Interviewer: The target is thioredoxin from Bacteroidota: MAEFQNILQSGKLVLVDFSAEWCGPCKMMAPVLKEVKERLGDAVTILKVDVDRNPAAARAYEVQGVPTLVLIRSGKTLWRQSGAMPAHQLMQIIQQHS

The starting nanobody, numbered sequentially like the target: QVQLQESGGGLVQAGGSLRLSCAASGSISSDYFLTWYRQAPGKQREWVATMFSNGKPYYASSVEGRFTLSRDNAKNTVYLQMNSLKPEDTAVYYCNLYQGPVDYWGQGTQVTVSS

The predicted pose of the binder on its target:
């Protein structure tokens, strides 16, 4: 939690993927996030948060289902969406909030 | 269609500087981003820096403080100013213009930094 909060407050653009091991569509997000990281490098920081192992974080961000993607900078939620999405759509969103 | 042309590579001694150019022609949308990657022999391609369409740049930690992105919108050209070059910067540098979901690649320009 403290390390998580430090990253969220860092001033960097942070994308959080709330996921669970039982979540089939969450597996679809793994290659999407890999492509985003390969294309954008340190322009975005990507965190995967397992909601079963981190229930306090899931509650704090009111995660109702998985996957849920949340884009954050300096502790502020810039954008969020439930459900899987393709890499090009996600990178467009990241650029819009850069 | 978009075409990319890199230029500005070459041989330079350690501590020296080079400026790479990536000139884009064709139909360029307003929401593109441009990325420099580099690839040394036998290594995986490495992200170097990205400039989003709003002009905001981001850098790999290995080059931050030494490399600077800039853009000339009249020429549709993005520049990578590379200062304090190290032998570890030796690679083929590629520019990529992304207009999701489509991307375009240049052919690459060689940068060689001798010790």
């Amino acid at each position: 939690m403290a390390e998580f909060q430090n990253i969220l407050q860092s001033g960097k653009l942070v994308l959080v993927d709330f996921s669970a091991e039982w979540c089939g569509p969450c597996k679809m997000m793994a290659p999407v996030l890999k492509e985003v990281k390969e294309r954008l490098g340190d322009a975005v920081t990507i965190l995967k948060v397992d909601v079963d192992r981190n229930p306090a974080a899931a509650r704090a961000y009111e995660v109702q289902g998985v996957p849920t993607l949340v884009l954050i900078r300096s502790g502020k939620t810039l954008w969020r969406q439930s459900g899987a999405m393709p890499a090009h759509q996600l990178m467009q969103i990241i650029q819009q909030h850069s | 269609q978009v075409q990319l042309q890199e230029s500005g590579g070459g041989l330079v001694q350690a501590g020296g500087s080079l400026r790479l150019s990536c000139a884009a022609s064709g139909s360029i949308s307003s929401d593109y981003f441009l990325t420099w990657y580099r690839q040394a022999p036998g290594k995986q391609r490495e992200w170097v820096a990205t400039m989003f369409s709003n002009g905001k740049p981001y850098y790999a930690s290995s080059v931050e403080g030494r490399f600077t992105l800039s853009r000339d919108n009249a020429k549709n050209t993005v520049y990578l100013q590379m200062n304090s070059l190290k032998p570890e910067d030796t690679a083929v540098y590629y520019c990529n213009l992304y207009q999701g979901p489509v991307d375009y690649w240049g052919q690459g320009t060689q940068v060689t930094v001798s010790s």

Designer: Every structure and effect here is predicted; none comes from measurement.

Interviewer: What does D31I+V102E do?

Designer: D31, in CDR1, hydrogen-bonds to target Q92 and, through its backbone, Q95; V102, in CDR3, has no steady contact. The pair is predicted to strengthen binding and becomes the parent. I31 only grazes those glutamines, and E102 makes no lasting contact. Binder Y37 shifts its hydrogen bond from target R39's backbone to E38's, while binder T50 gains one to R39's. The nanobody may settle better, but neither replacement can be credited alone.

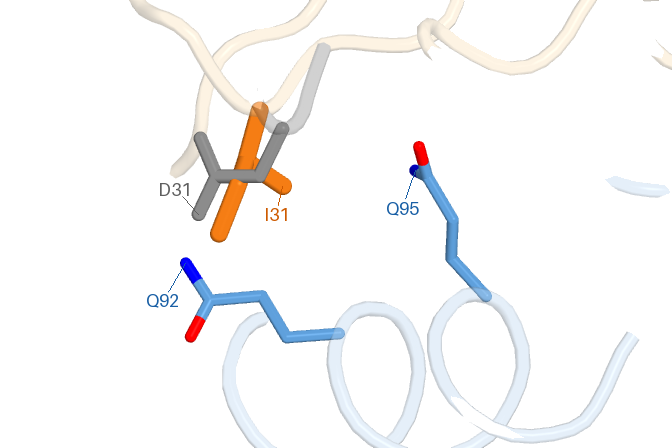
D31I beside target Q92 and Q95, with the old side chain gray, the new orange and target residues blue. Dashes in these pictures mark polar contacts in a single prediction; the text goes by what most predictions agree on, which may be fewer bonds.

Interviewer: And D103N?

Designer: D103, in CDR3, forms a salt bridge with target R39. The replacement is predicted to destabilize the complex greatly, leaving no reliable pose. Asparagine is similar in size but neutral, so the charge probably matters.

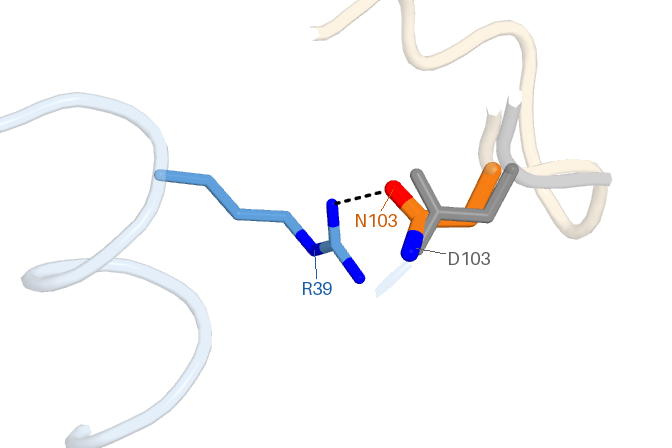
D103N beside target R39.

Interviewer: What about T35S, in CDR1?

Designer: T35 only brushes target R39. Serine is predicted to weaken binding sharply, and no dependable pose emerges. Such slight contact doesn't explain that; threonine's methyl group may support the nanobody's own packing.

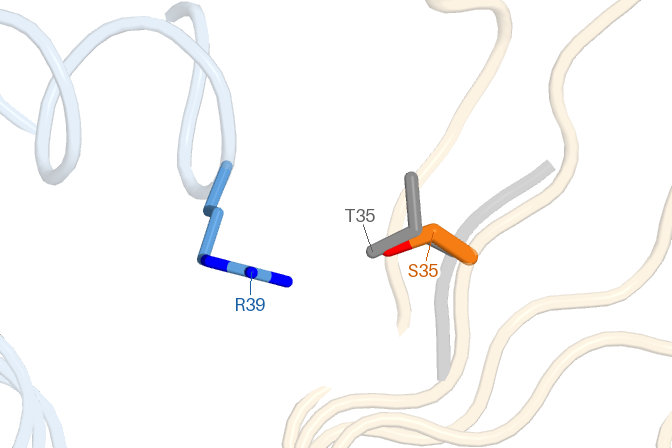
T35S beside target R39.

Interviewer: And T35R?

Designer: From that same light contact, the prediction is a severely destabilized complex with no trustworthy pose. Arginine could crowd the interface and repel target R39. With serine also disfavored, the position seems to need threonine's compact, branched shape.

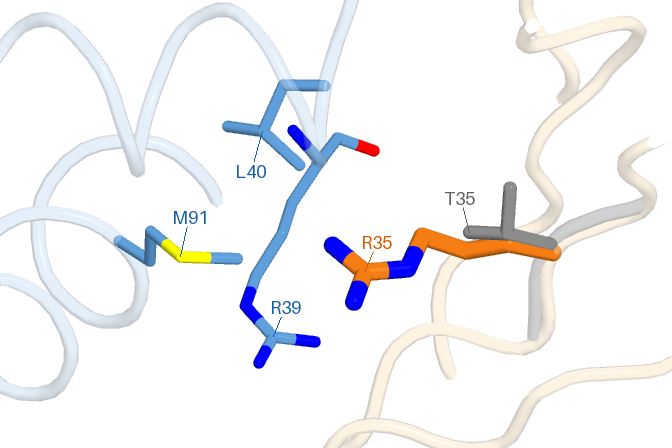
T35R laid onto the parent's pose, near target R39, L40 and M91.

Interviewer: How does F52M fare?

Designer: F52, in CDR2, lies against target L40, A43, Q95 and S98. Methionine is predicted to stabilize the complex, giving a new parent. It keeps only the Q95 and S98 contacts, and binder N54 loses its hydrogen bond to target S98. However, binder W47 gains one to target R39's backbone, and binder S61's backbone gains one to target D42. A flexible hydrophobic chain may let the framework sit closer than the ring does.

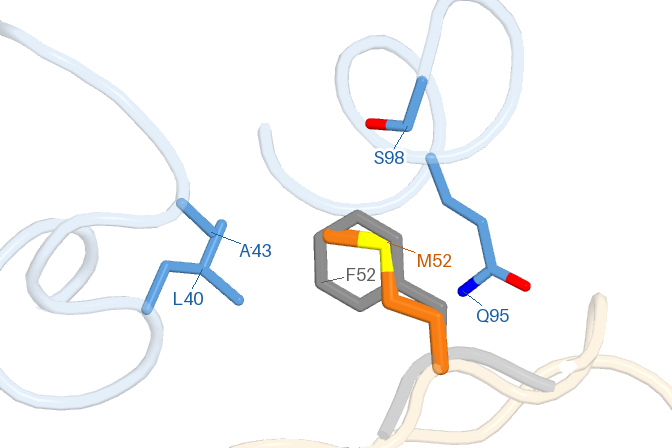
F52M among target L40, A43, Q95 and S98.

Interviewer: What happens with G100S?

Designer: G100, in CDR3, skims target H88. A large weakening of binding is predicted. S100 rests against target Q92, but binder Y32 and S53 lose backbone hydrogen bonds to target Q95, and W47 loses its bond to target R39. Even a small side chain here apparently displaces the nanobody.

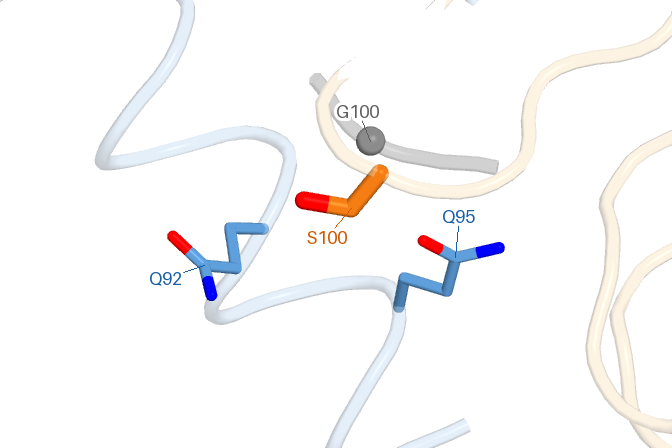
G100S near target Q92 and Q95, with the parent laid onto the new pose.

Interviewer: And Y59F+Y98W?

Designer: Y59, in CDR2, hardly contacts target D42, while Y98, in CDR3, sits against target R39, H88 and M91. Together the replacements are predicted to destabilize the complex strongly, with no convincing pose. The larger ring at the closely packed position is the likelier cause, though this pair cannot establish that.

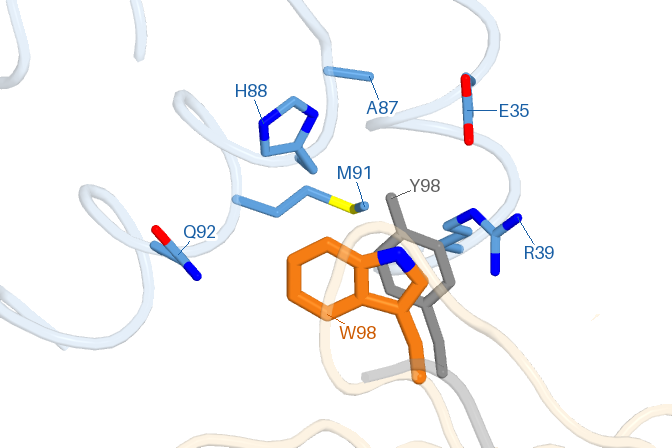
Y98W near target E35, R39, A87, H88, M91 and Q92.

Interviewer: What does F33W do?

Designer: F33, in CDR1, nestles against target L40, M91 and Q95. Tryptophan is predicted to weaken binding greatly, and the pose becomes uncertain. This largely hydrophobic patch probably has room for a single ring but not a fused pair.

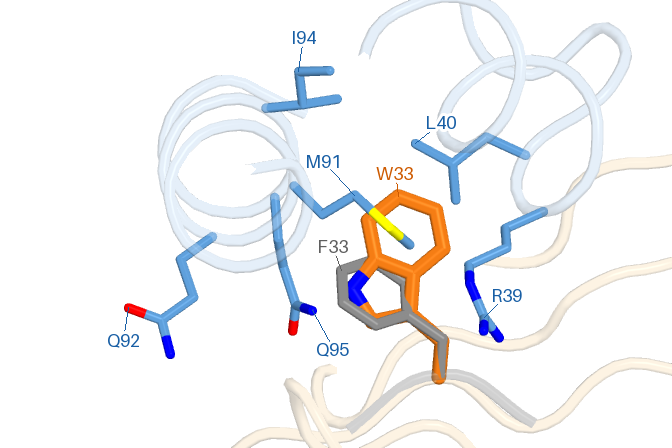
F33W laid onto the parent's pose, near target L40, M91 and Q95.

Interviewer: How about M52S+N54Y, both in CDR2?

Designer: M52 leans on target Q95 and S98, and N54's backbone hydrogen-bonds to that glutamine. This variant is predicted to be far less stable as a complex, lacking any reliable pose. Serine may leave a gap, or tyrosine may crowd the loop; their effects cannot be separated.

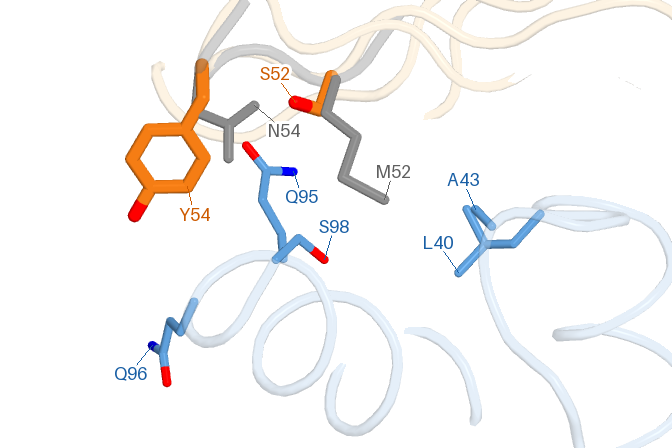
M52S+N54Y laid onto the parent's pose, near target L40, A43, Q95 and S98.

Interviewer: And Y58S+Y98R?

Designer: Y58, in CDR2, covers target A43, and Y98 meets target R39, H88 and M91. Binding is predicted to weaken drastically. The nanobody adopts a different pose, with S58 against target Q89 and R98 salt-bridged to target E35. That bridge apparently cannot compensate for losing the aromatic packing.

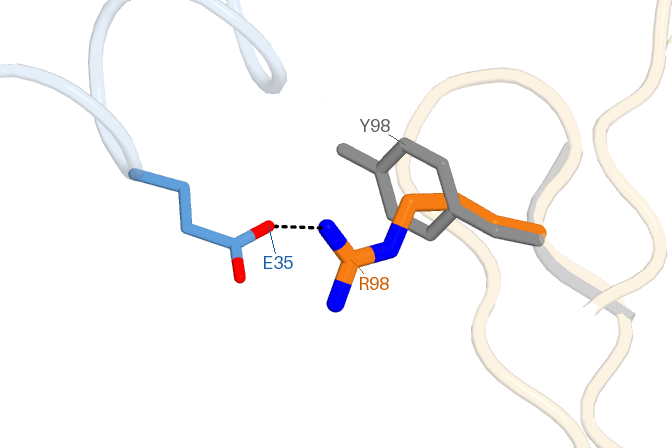
Y98R beside target E35, with the parent laid onto the new pose.

Interviewer: What about Y59I?

Designer: Y59 has only its marginal contact with target D42. Isoleucine is predicted to strengthen binding, and this variant becomes the parent. I59 has no persistent target contact, but nearby binder S61 adds a side-chain hydrogen bond to target D42. The benefit is probably indirect, through the positioning of that stretch.

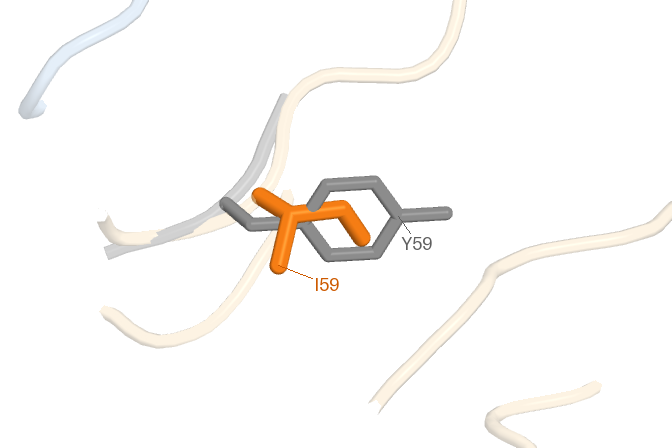
Y59I, with no target residue close enough to draw.

Interviewer: What comes of T50Y+Y58N?

Designer: T50, in CDR2, hydrogen-bonds to target R39's backbone, and Y58 rests on target A43. The prediction is a heavily destabilized complex without a credible pose. Tyrosine may be too long for threonine's bond, while asparagine offers little hydrophobic surface. Either could be responsible.

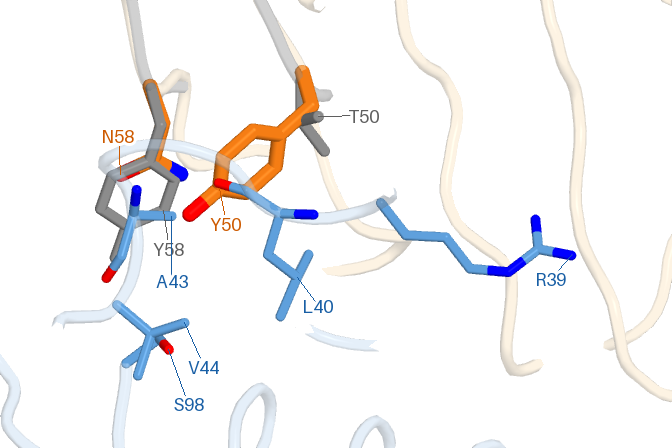
T50Y+Y58N laid onto the parent's pose, near target R39, L40 and A43.

Interviewer: And Y98E?

Designer: The tyrosine lies across target R39, H88 and M91. Glutamate is predicted to weaken binding severely, and no pose is reliable. Although it could in principle pair with the arginine, this spot seems to need a fitted ring more than a charge.

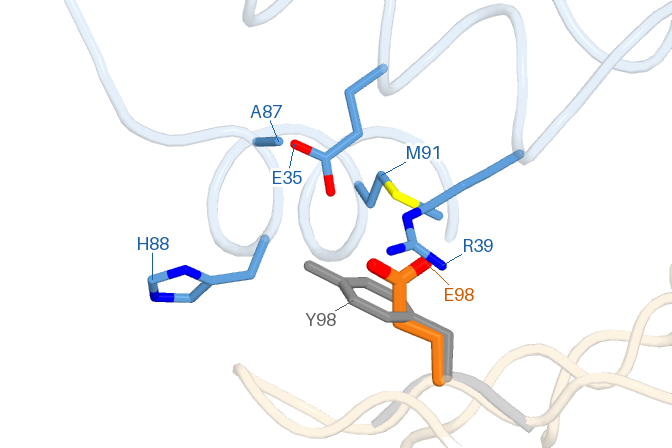
Y98E laid onto the parent's pose, near target R39, H88 and M91.

Interviewer: What about Y98W alone?

Designer: Starting from the same tyrosine contacts, it is predicted to destabilize the complex substantially. W98 still touches all three target residues, so the contacts don't explain the loss; its extra bulk may fit poorly. This replacement could therefore account for the Y59F+Y98W result.

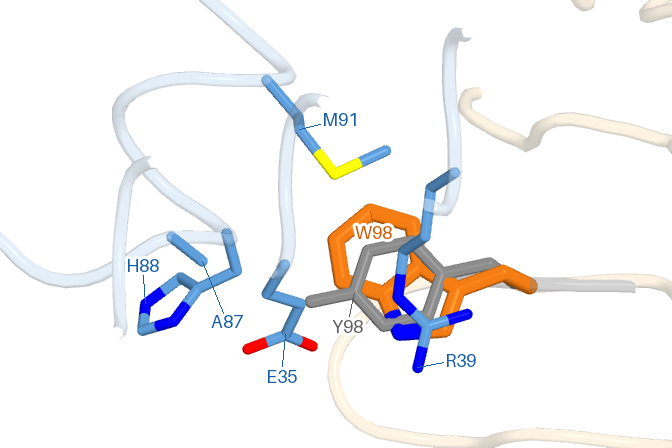
Y98W near target R39, H88 and M91.

Interviewer: How does P101G fare?

Designer: P101, in CDR3, grazes target H88. Glycine is predicted to weaken binding, although it keeps that faint contact. Proline's rigidity probably helps hold the loop in shape.

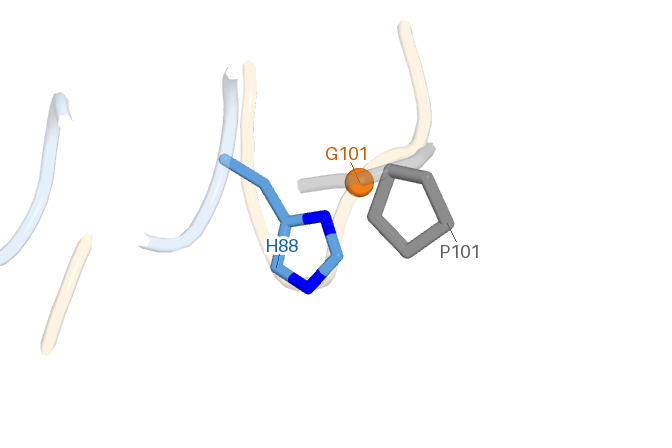
P101G beside target H88.

Interviewer: And S53R?

Designer: S53, in CDR2, hydrogen-bonds to target Q95 through both backbone and side chain. Arginine is predicted to destabilize the complex greatly. R53 merely lies against Q95, binder Y32 loses its bond to that glutamine, and binder W47 and T50 lose theirs to target R39. Binder P101 gains packing on target H88, but binder K56 approaches the like-charged target R73. The long side chain probably pushes the nanobody out of position.

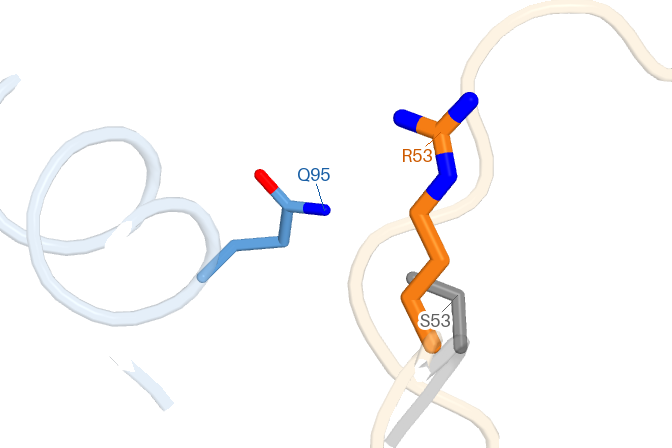
S53R beside target Q95, with the parent laid onto the new pose.

Interviewer: Which design is best overall?

Designer: D31I+V102E+F52M+Y59I, which has a confidently modelled interface and is predicted to bind far more strongly than the start: QVQLQESGGGLVQAGGSLRLSCAASGSISSIYFLTWYRQAPGKQREWVATMMSNGKPYIASSVEGRFTLSRDNAKNTVYLQMNSLKPEDTAVYYCNLYQGPEDYWGQGTQVTVSS

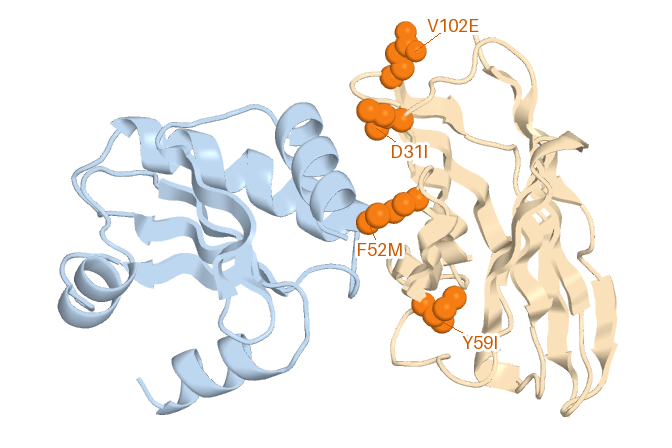
The final complex, target pale blue and binder pale orange, with changed side chains as orange spheres.

Interviewer: What does this target want from a binder?

Designer: The predictions favor gripping two helical stretches, around target R39 and Q95. R39 wants a negative charge from binder D103 and hydrogen bonds to its backbone from W47 and T50, with Y37 bonding to neighboring target E38. Q95 wants hydrogen bonds from binder Y32's backbone and the compact, polar S53 and N54. Single rings suit the packing sites: binder F33 on target L40 and M91, Y98 on target R39, H88 and M91, and probably Y58 on target A43.

Methionine is favored at binder position 52, and isoleucine at 59, where it may help S61 reach target D42. Binder T35, G100 and P101 are best kept despite their slight contacts. The predictions disfavor tryptophan at binder position 33 or 98, charge at 98, arginine at 35 or 53, and neutralizing D103.